# Reading a minibinder's interface with a CHRD domain

The surface our binder covers is built mainly from two loops and neighbouring strand residues of a CHRD domain-containing protein from Burkholderiales. The binder is a helical miniprotein of 73 residues.

Target sequence: MLTACSGGGALSSNTLTASLNGAQEIPPNASAATANGMATVDMATQVLTATVTSTGMAGTAAHIHNGAPGTNGPVVFPLTETPAGSGRWSTTVTLSGEELHLLQSGNYYFNIHSLIFPNGEIRGQIMARQPTRGGY

Starting binder: SKRSLREVAIALVRAGPSAAMIERLRPLFAELKAKRKPGEDRVSKDEVRRAMSFYLLKKEQRSAERVLERLFQ

Folding the sequences together gives this model.
Amino acid sequence: MLTACSGGGALSSNTLTASLNGAQEIPPNASAATANGMATVDMATQVLTATVTSTGMAGTAAHIHNGAPGTNGPVVFPLTETPAGSGRWSTTVTLSGEELHLLQSGNYYFNIHSLIFPNGEIRGQIMARQPTRGGY
Amino acid sequence: SKRSLREVAIALVRAGPSAAMIERLRPLFAELKAKRKPGEDRVSKDEVRRAMSFYLLKKEQRSAERVLERLFQ
């Protein structure tokens, strides 16, 4: 057999995104800061690569938390800012089955802390991509 | 002149303080925030400098002062 195997379905990974803002914090705040987050899971290895890029703030810490929209929950994974001060936060971790389930069900969110908002300045749920064609 | 607490916080964090300095900055900013009325977010350079004298080590006060001088002109 001279051809590639049926593994040509290149989608052994899932990509989820987040849009972070202060309106999603609990309680909400009026920060003008925003961030875009991405979480890519290799489904064969369950390795998560998560990144968040913020603008309009200087974060002191960033995490993935376990909590449904409208709730506050515990830290699950810390993120590292690289380089320091850049607003670019990331982590790579291997997920358990339960962690993968929680991620895929929309129960994880990114949170970025600051001096002004020590419990979180901007937050966003990590969600599967929505189809670009919205219904009425 | 005055600046928002937010502007001061951003300038100090972007100057690259140590983790230990960040931990001393937290209660400093908590105090400045607590002293403000609802809707008030402005702070003078002298207010910040005074808070720095209570919370920061001497060498940290000197590095933070350079940040304040640039921010407040």

One target loop runs from Gly56 to Ala58 and leads into a strand bearing Thr60. The other spans Leu115 to Pro118, and Ser31 and Glu121 lie nearby. Every structure and outcome here is a computed prediction, with nothing measured. Each variant edits the binder and is compared with the running best, initially the starting design.

## 1. F29V

Problem: Before F29V goes on an order sheet, is it predicted to hurt binding?

Solution: No, it is predicted to help, and it is carried forward. On the binder's second helix, Val29 rests against the target's Leu115 and Ile116, as Phe29 did, while binder Arg6 loses a hydrogen bond to target Ser31. The contacts do not explain the gain, though a compact side chain may fit more easily.

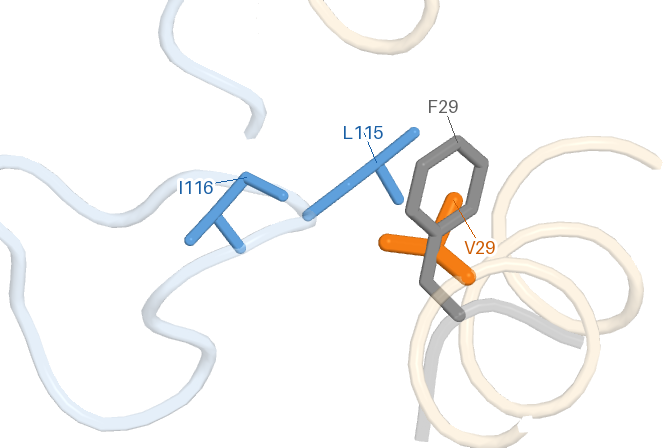
F29V beside target Leu115 and Ile116, with the old side chain gray, the new one orange and target residues blue. In every panel, a dashed line is a polar contact in that particular model; the text follows the consensus of the predictions, so the two can differ.

## 2. R26I/Q61R

Problem: Compared with the running best, does R26I/Q61R improve predicted binding?

Solution: Yes, it improves, and both edits stay. On helix 2, Arg26 only grazed the target's Thr60, Leu115 and Pro118, whereas Ile26 packs against Pro118. Position 61, on helix 4, makes no lasting contact either way. Matching a hydrocarbon side chain to the proline ring plausibly helps, but the edits are not separated.

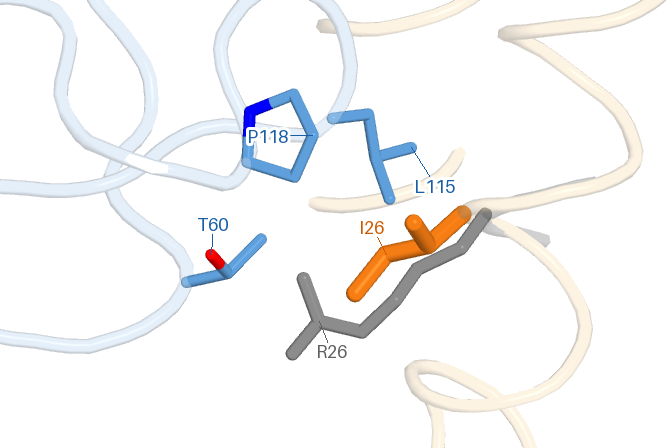
R26I with target Thr60, Leu115 and Pro118.

## 3. K33E

Problem: Is it true that K33E leaves predicted binding unaffected?

Solution: No, it drops sharply, and no reliable complex emerges. Lys33, on helix 2, lies against the target's Ile116 and hydrogen-bonds to its backbone. Glutamate is shorter and cannot donate that bond, and its negative charge would probably be unwelcome near a backbone carbonyl.

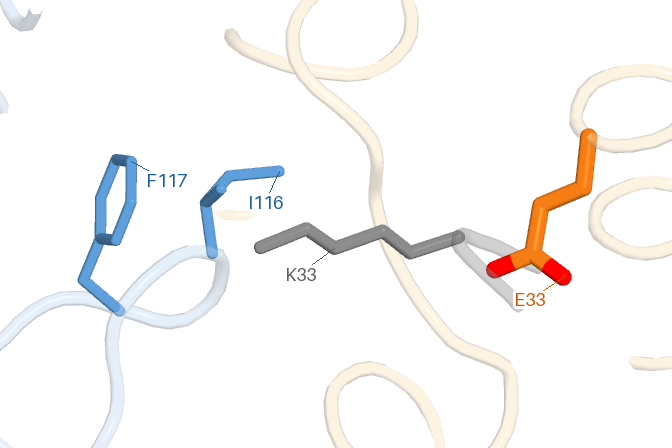
K33E, laid onto the earlier design's pose, with target Ile116 and Phe117.

## 4. R6A/K33E

Problem: What is the net predicted effect of R6A/K33E?

Solution: A large loss, with the binder's placement uncertain. Arg6, on helix 1, hydrogen-bonds to the backbone of target Gly56 and forms a salt bridge with target Glu121. Alanine can do neither. However, K33E already does comparable damage alone, so we cannot tell what removing the arginine costs.

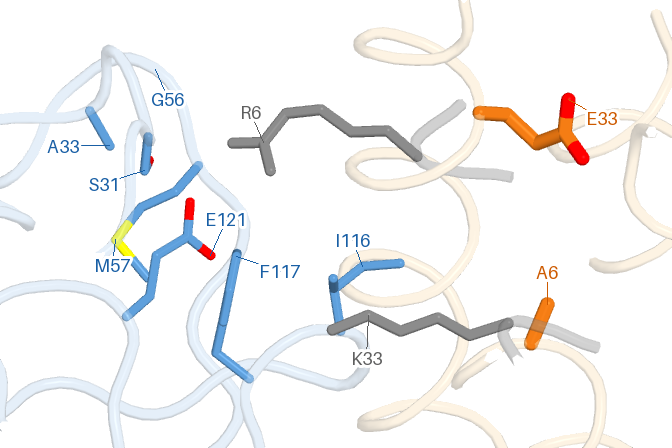
R6A/K33E, laid onto the earlier pose, with target Gly56, Ile116 and Glu121.

## 5. A9L/R14Q

Problem: Which way does predicted binding move with A9L/R14Q?

Solution: Steeply downward, leaving no dependable binding mode. Both sites are on helix 1, where Ala9 nestles against the target's Leu115 and Ile116 and Arg14 only brushes its Met57 and Ala58. Crowding by leucine is a reasonable suspicion, though this pair cannot establish it.

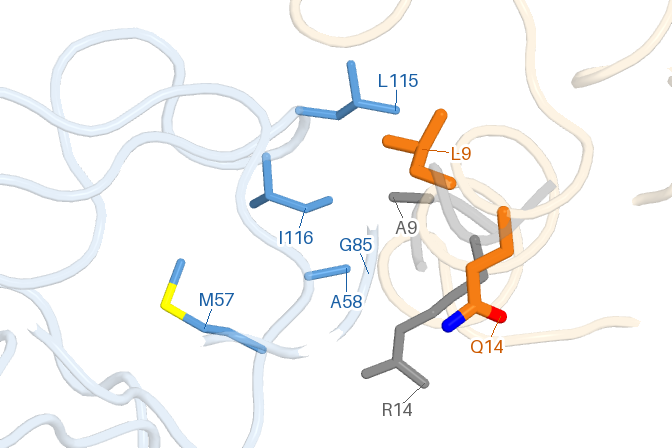
A9L/R14Q, laid onto the earlier pose, with target Met57, Ala58, Leu115 and Ile116.

## 6. R6F/I10Y

Problem: Before we order R6F/I10Y, should we expect it to hurt binding?

Solution: Yes, predicted binding suffers badly, and the model cannot place the binder with confidence. Phenylalanine cannot reproduce Arg6's polar links to target Gly56 and Glu121. One helical turn along, tyrosine puts a rigid ring where Ile10 meets target Ala58. Lost bonds, excess bulk or both could be responsible.

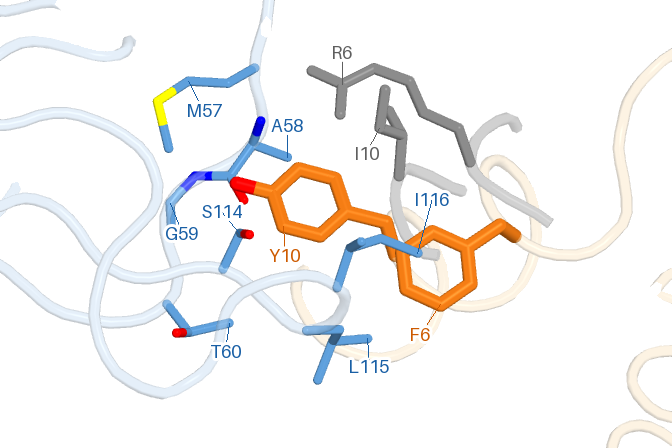
R6F/I10Y, laid onto the earlier pose, with target Met57, Ala58 and Ile116.

## 7. A9G/R14V

Problem: Does A9G/R14V improve on the running best in predicted binding?

Solution: No, it declines greatly, and no trustworthy pose remains. Glycine removes the methyl group with which Ala9 touches the target's Leu115 and Ile116, while valine replaces the marginally contacting Arg14. Both newcomers favor helices less than the residues they replace, so helix 1 itself may be weakened.

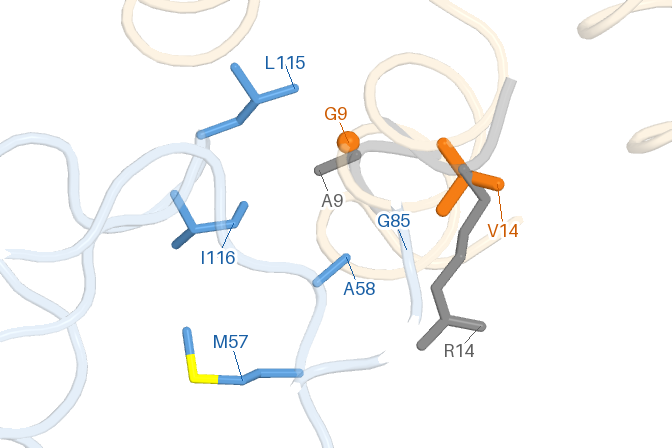
A9G/R14V, laid onto the earlier pose, with target Met57, Ala58, Leu115 and Ile116.

## 8. L25N/V29T

Problem: Would L25N/V29T leave predicted binding unchanged?

Solution: No, it falls heavily, with no convincing docked structure. On helix 2, Leu25 contacts the target's Leu115, and Val29 contacts both Leu115 and Ile116. Asparagine and threonine bring polar groups to this oily patch, which probably cannot repay them for shedding water. Their individual shares are unknown.

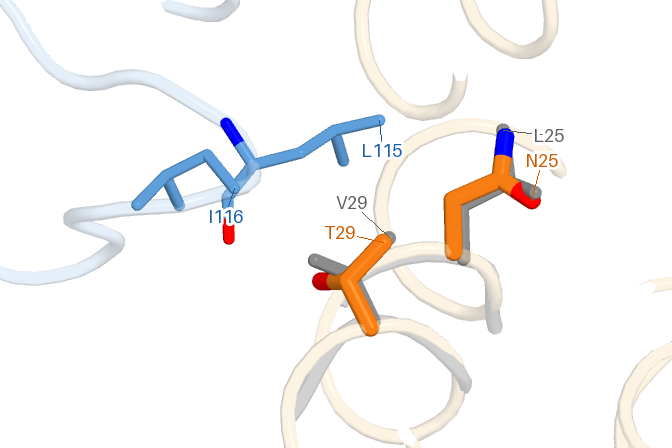
L25N/V29T, laid onto the earlier pose, with target Leu115 and Ile116.

## 9. I10M/R36L

Problem: What is the net effect on modelled binding when the running best takes I10M/R36L?

Solution: A gain, and both edits are carried forward. Ile10, on helix 1, was touching only Ala58 of the target, while Met10 also reaches Met57. Loop position 36 has no persistent contact before or after. Methionine's flexible reach offers a plausible explanation, although R36L could contribute indirectly.

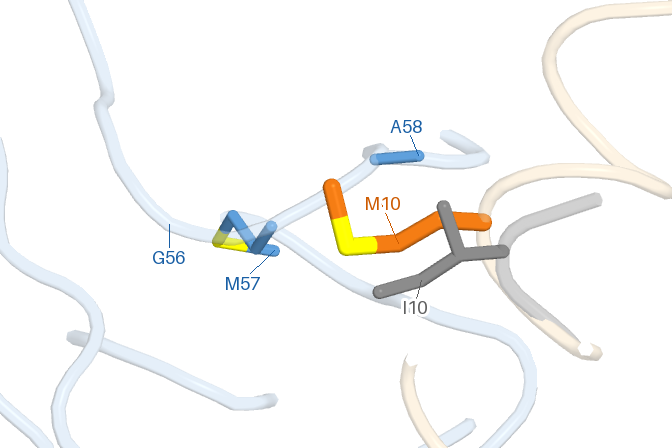
I10M with target Gly56, Met57 and Ala58.

## 10. R6L/I26V

Problem: In which direction does R6L/I26V send predicted binding?

Solution: Far downward, with the pose unresolved. Arg6 now lies against target Ile116 as well as bonding to Gly56 and Glu121. Leucine might supply the packing, but neither polar link. Valine also shortens the side chain that meets target Pro118, so both edits may cost something.

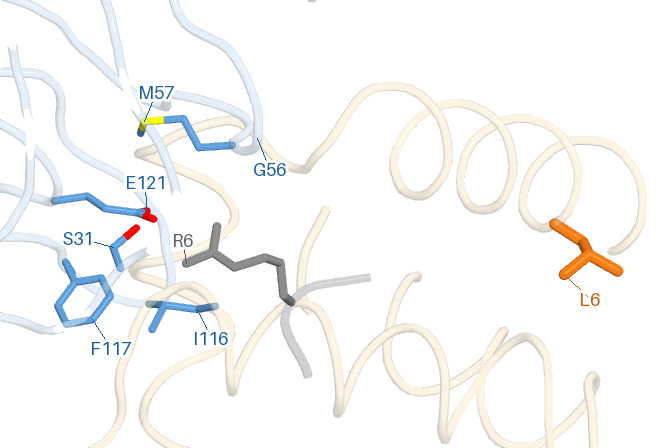
R6L, laid onto the earlier pose, with target Gly56, Ile116 and Glu121.

## 11. A9L

Problem: Before ordering A9L alone, should we expect binding to suffer?

Solution: Yes, the predicted loss is severe, and no credible complex forms. This time the edit is isolated, so leucine suffices without R14Q. Ala9 apparently sits so close to the target's Leu115 and Ile116 that leucine would push helix 1 away. Hydrophobic character helps only if the side chain fits.

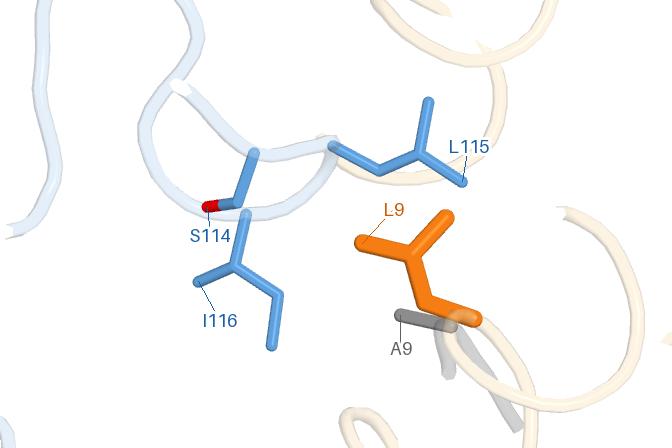
A9L, laid onto the earlier pose, with target Ser114, Leu115 and Ile116.

## 12. M10I/V13D

Problem: Set against the running best, is M10I/V13D predicted to bind better?

Solution: No, it is predicted to be much worse. Returning to Ile10 gives up target Met57. Further along helix 1, Val13 touches the target's Ala58, Thr60 and Leu115, but Asp13 keeps only Ala58. Since earlier designs accommodated Ile10, a charge in this largely nonpolar site is the likelier main cause.

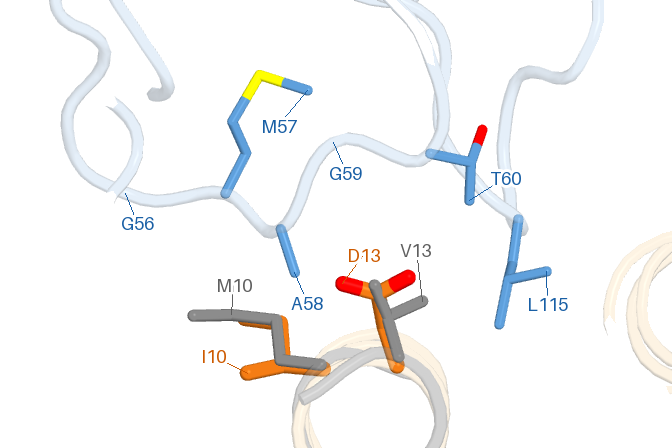
M10I/V13D with target Met57, Ala58, Thr60 and Leu115.

## 13. R6K/I26L

Problem: Is it true that R6K/I26L leaves predicted binding unaffected?

Solution: Yes, essentially, and the running best stays. Lys6 preserves arginine's contacts with target Gly56, Ile116 and Glu121 and adds a hydrogen bond to Ser31. Leu26 trades target Pro118 for Leu115. Binder Lys33 regains its bond to the Ile116 backbone, which the running best lacks. Similar chemistry seems to serve similarly, and the extra bonds bring no clear advantage.

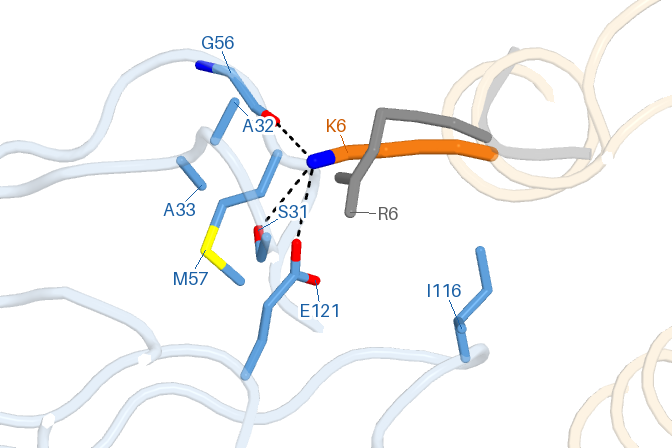
R6K with target Ser31, Gly56, Ile116 and Glu121.

## 14. A9V/M10K

Problem: What net change in binding is predicted for A9V/M10K?

Solution: A loss. Val9 still meets the target's Leu115 and Ile116, but Lys10 loses Met57 and scarcely reaches Ala58. Binder Val13 and Ile22 also lose touch with target Thr60. Lysine may dislike the nonpolar surface, or valine may nudge the helix outward, and this variant cannot distinguish the two.

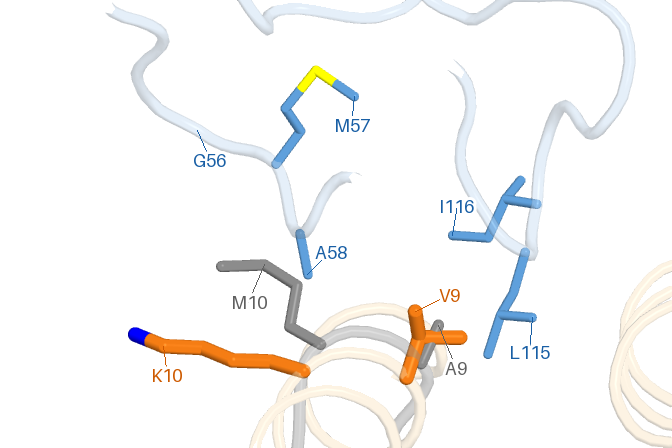
A9V/M10K with target Met57, Ala58, Leu115 and Ile116.

## 15. R6L/V13Y

Problem: Where does predicted binding go with R6L/V13Y?

Solution: Sharply down, without a well-defined pose. Leucine again removes the binder's links to target Gly56 and Glu121. Tyrosine may also overfill the space Val13 occupies among the target's Ala58, Thr60 and Leu115. Either could account for the result.

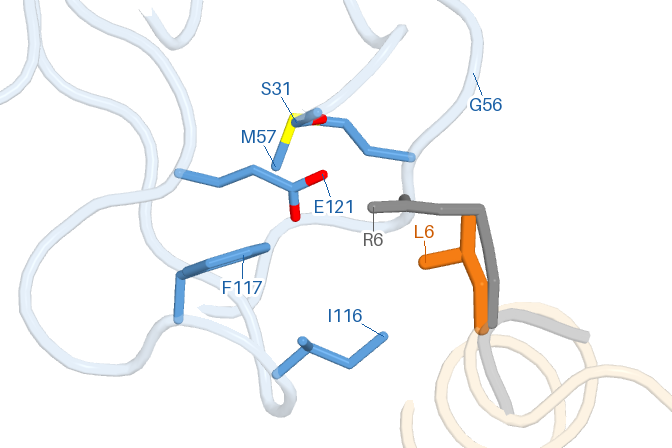
R6L, laid onto the earlier pose, with target Gly56, Ile116 and Glu121.

## 16. I26L

Problem: Before I26L joins an order, is it expected to hurt binding?

Solution: No, it is predicted to be essentially neutral, and Ile26 stays. Leu26 again exchanges target Pro118 for Leu115, while binder Leu5 gains contact with target Ile116 and binder Lys33 bonds to that residue's backbone. One nonpolar contact apparently substitutes for another. This also suggests that R6K was roughly neutral in variant 13.

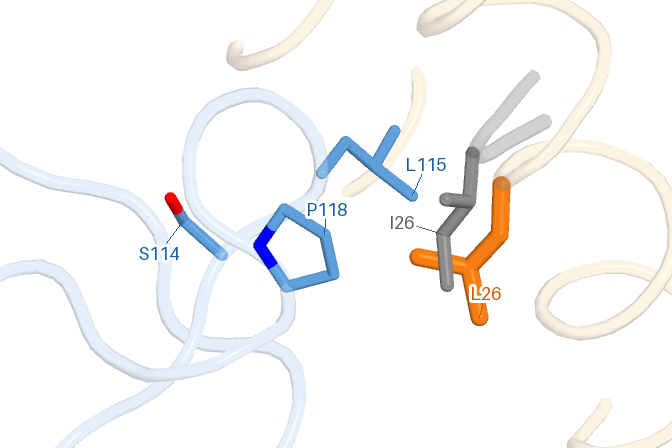
I26L with target Ser114, Leu115 and Pro118.

## What this target wants

The overall best is variant 9, carrying I10M/R26I/F29V/R36L/Q61R. It is predicted to bind far better than the start, with a confidently modelled interface.

Final binder: SKRSLREVAMALVRAGPSAAMIERLIPLVAELKAKLKPGEDRVSKDEVRRAMSFYLLKKERRSAERVLERLFQ

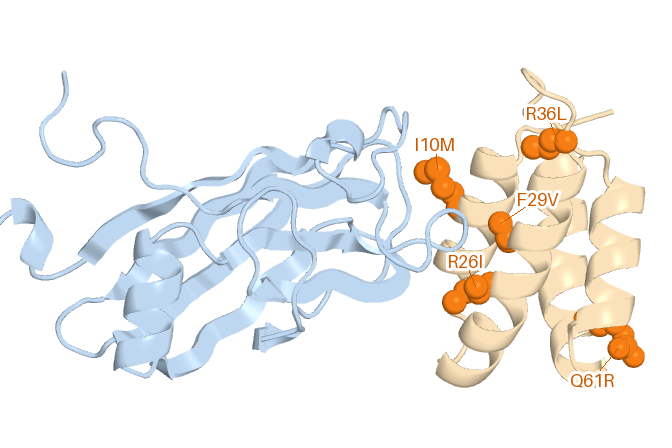
The whole final complex, with the target pale blue, the binder pale orange and side chains that differ from the start as orange spheres.

The predictions favor a close-fitting nonpolar face across the binder's first two helices. Ala9, Leu25 and Val29 gather around the target's Leu115 and Ile116, with position 9 best kept small. Met10 covers target Met57 and Ala58, Val13 bridges Ala58, Thr60 and Leu115, and Ile22 rests on Thr60. At binder position 26, isoleucine and leucine serve about equally.

Long, positive side chains are favored at either side of this face: arginine or lysine at position 6 for the target's Gly56 backbone and Glu121, and lysine at 33 against Ile116. Every variant without a positive residue at 6 fares far worse, though each carries a second edit.

The clearest things to avoid are leucine at binder position 9 and glutamate at 33. Paired edits also caution against glycine at 9, aromatic bulk or charge at 10 and 13, and polar side chains at 25 and 29.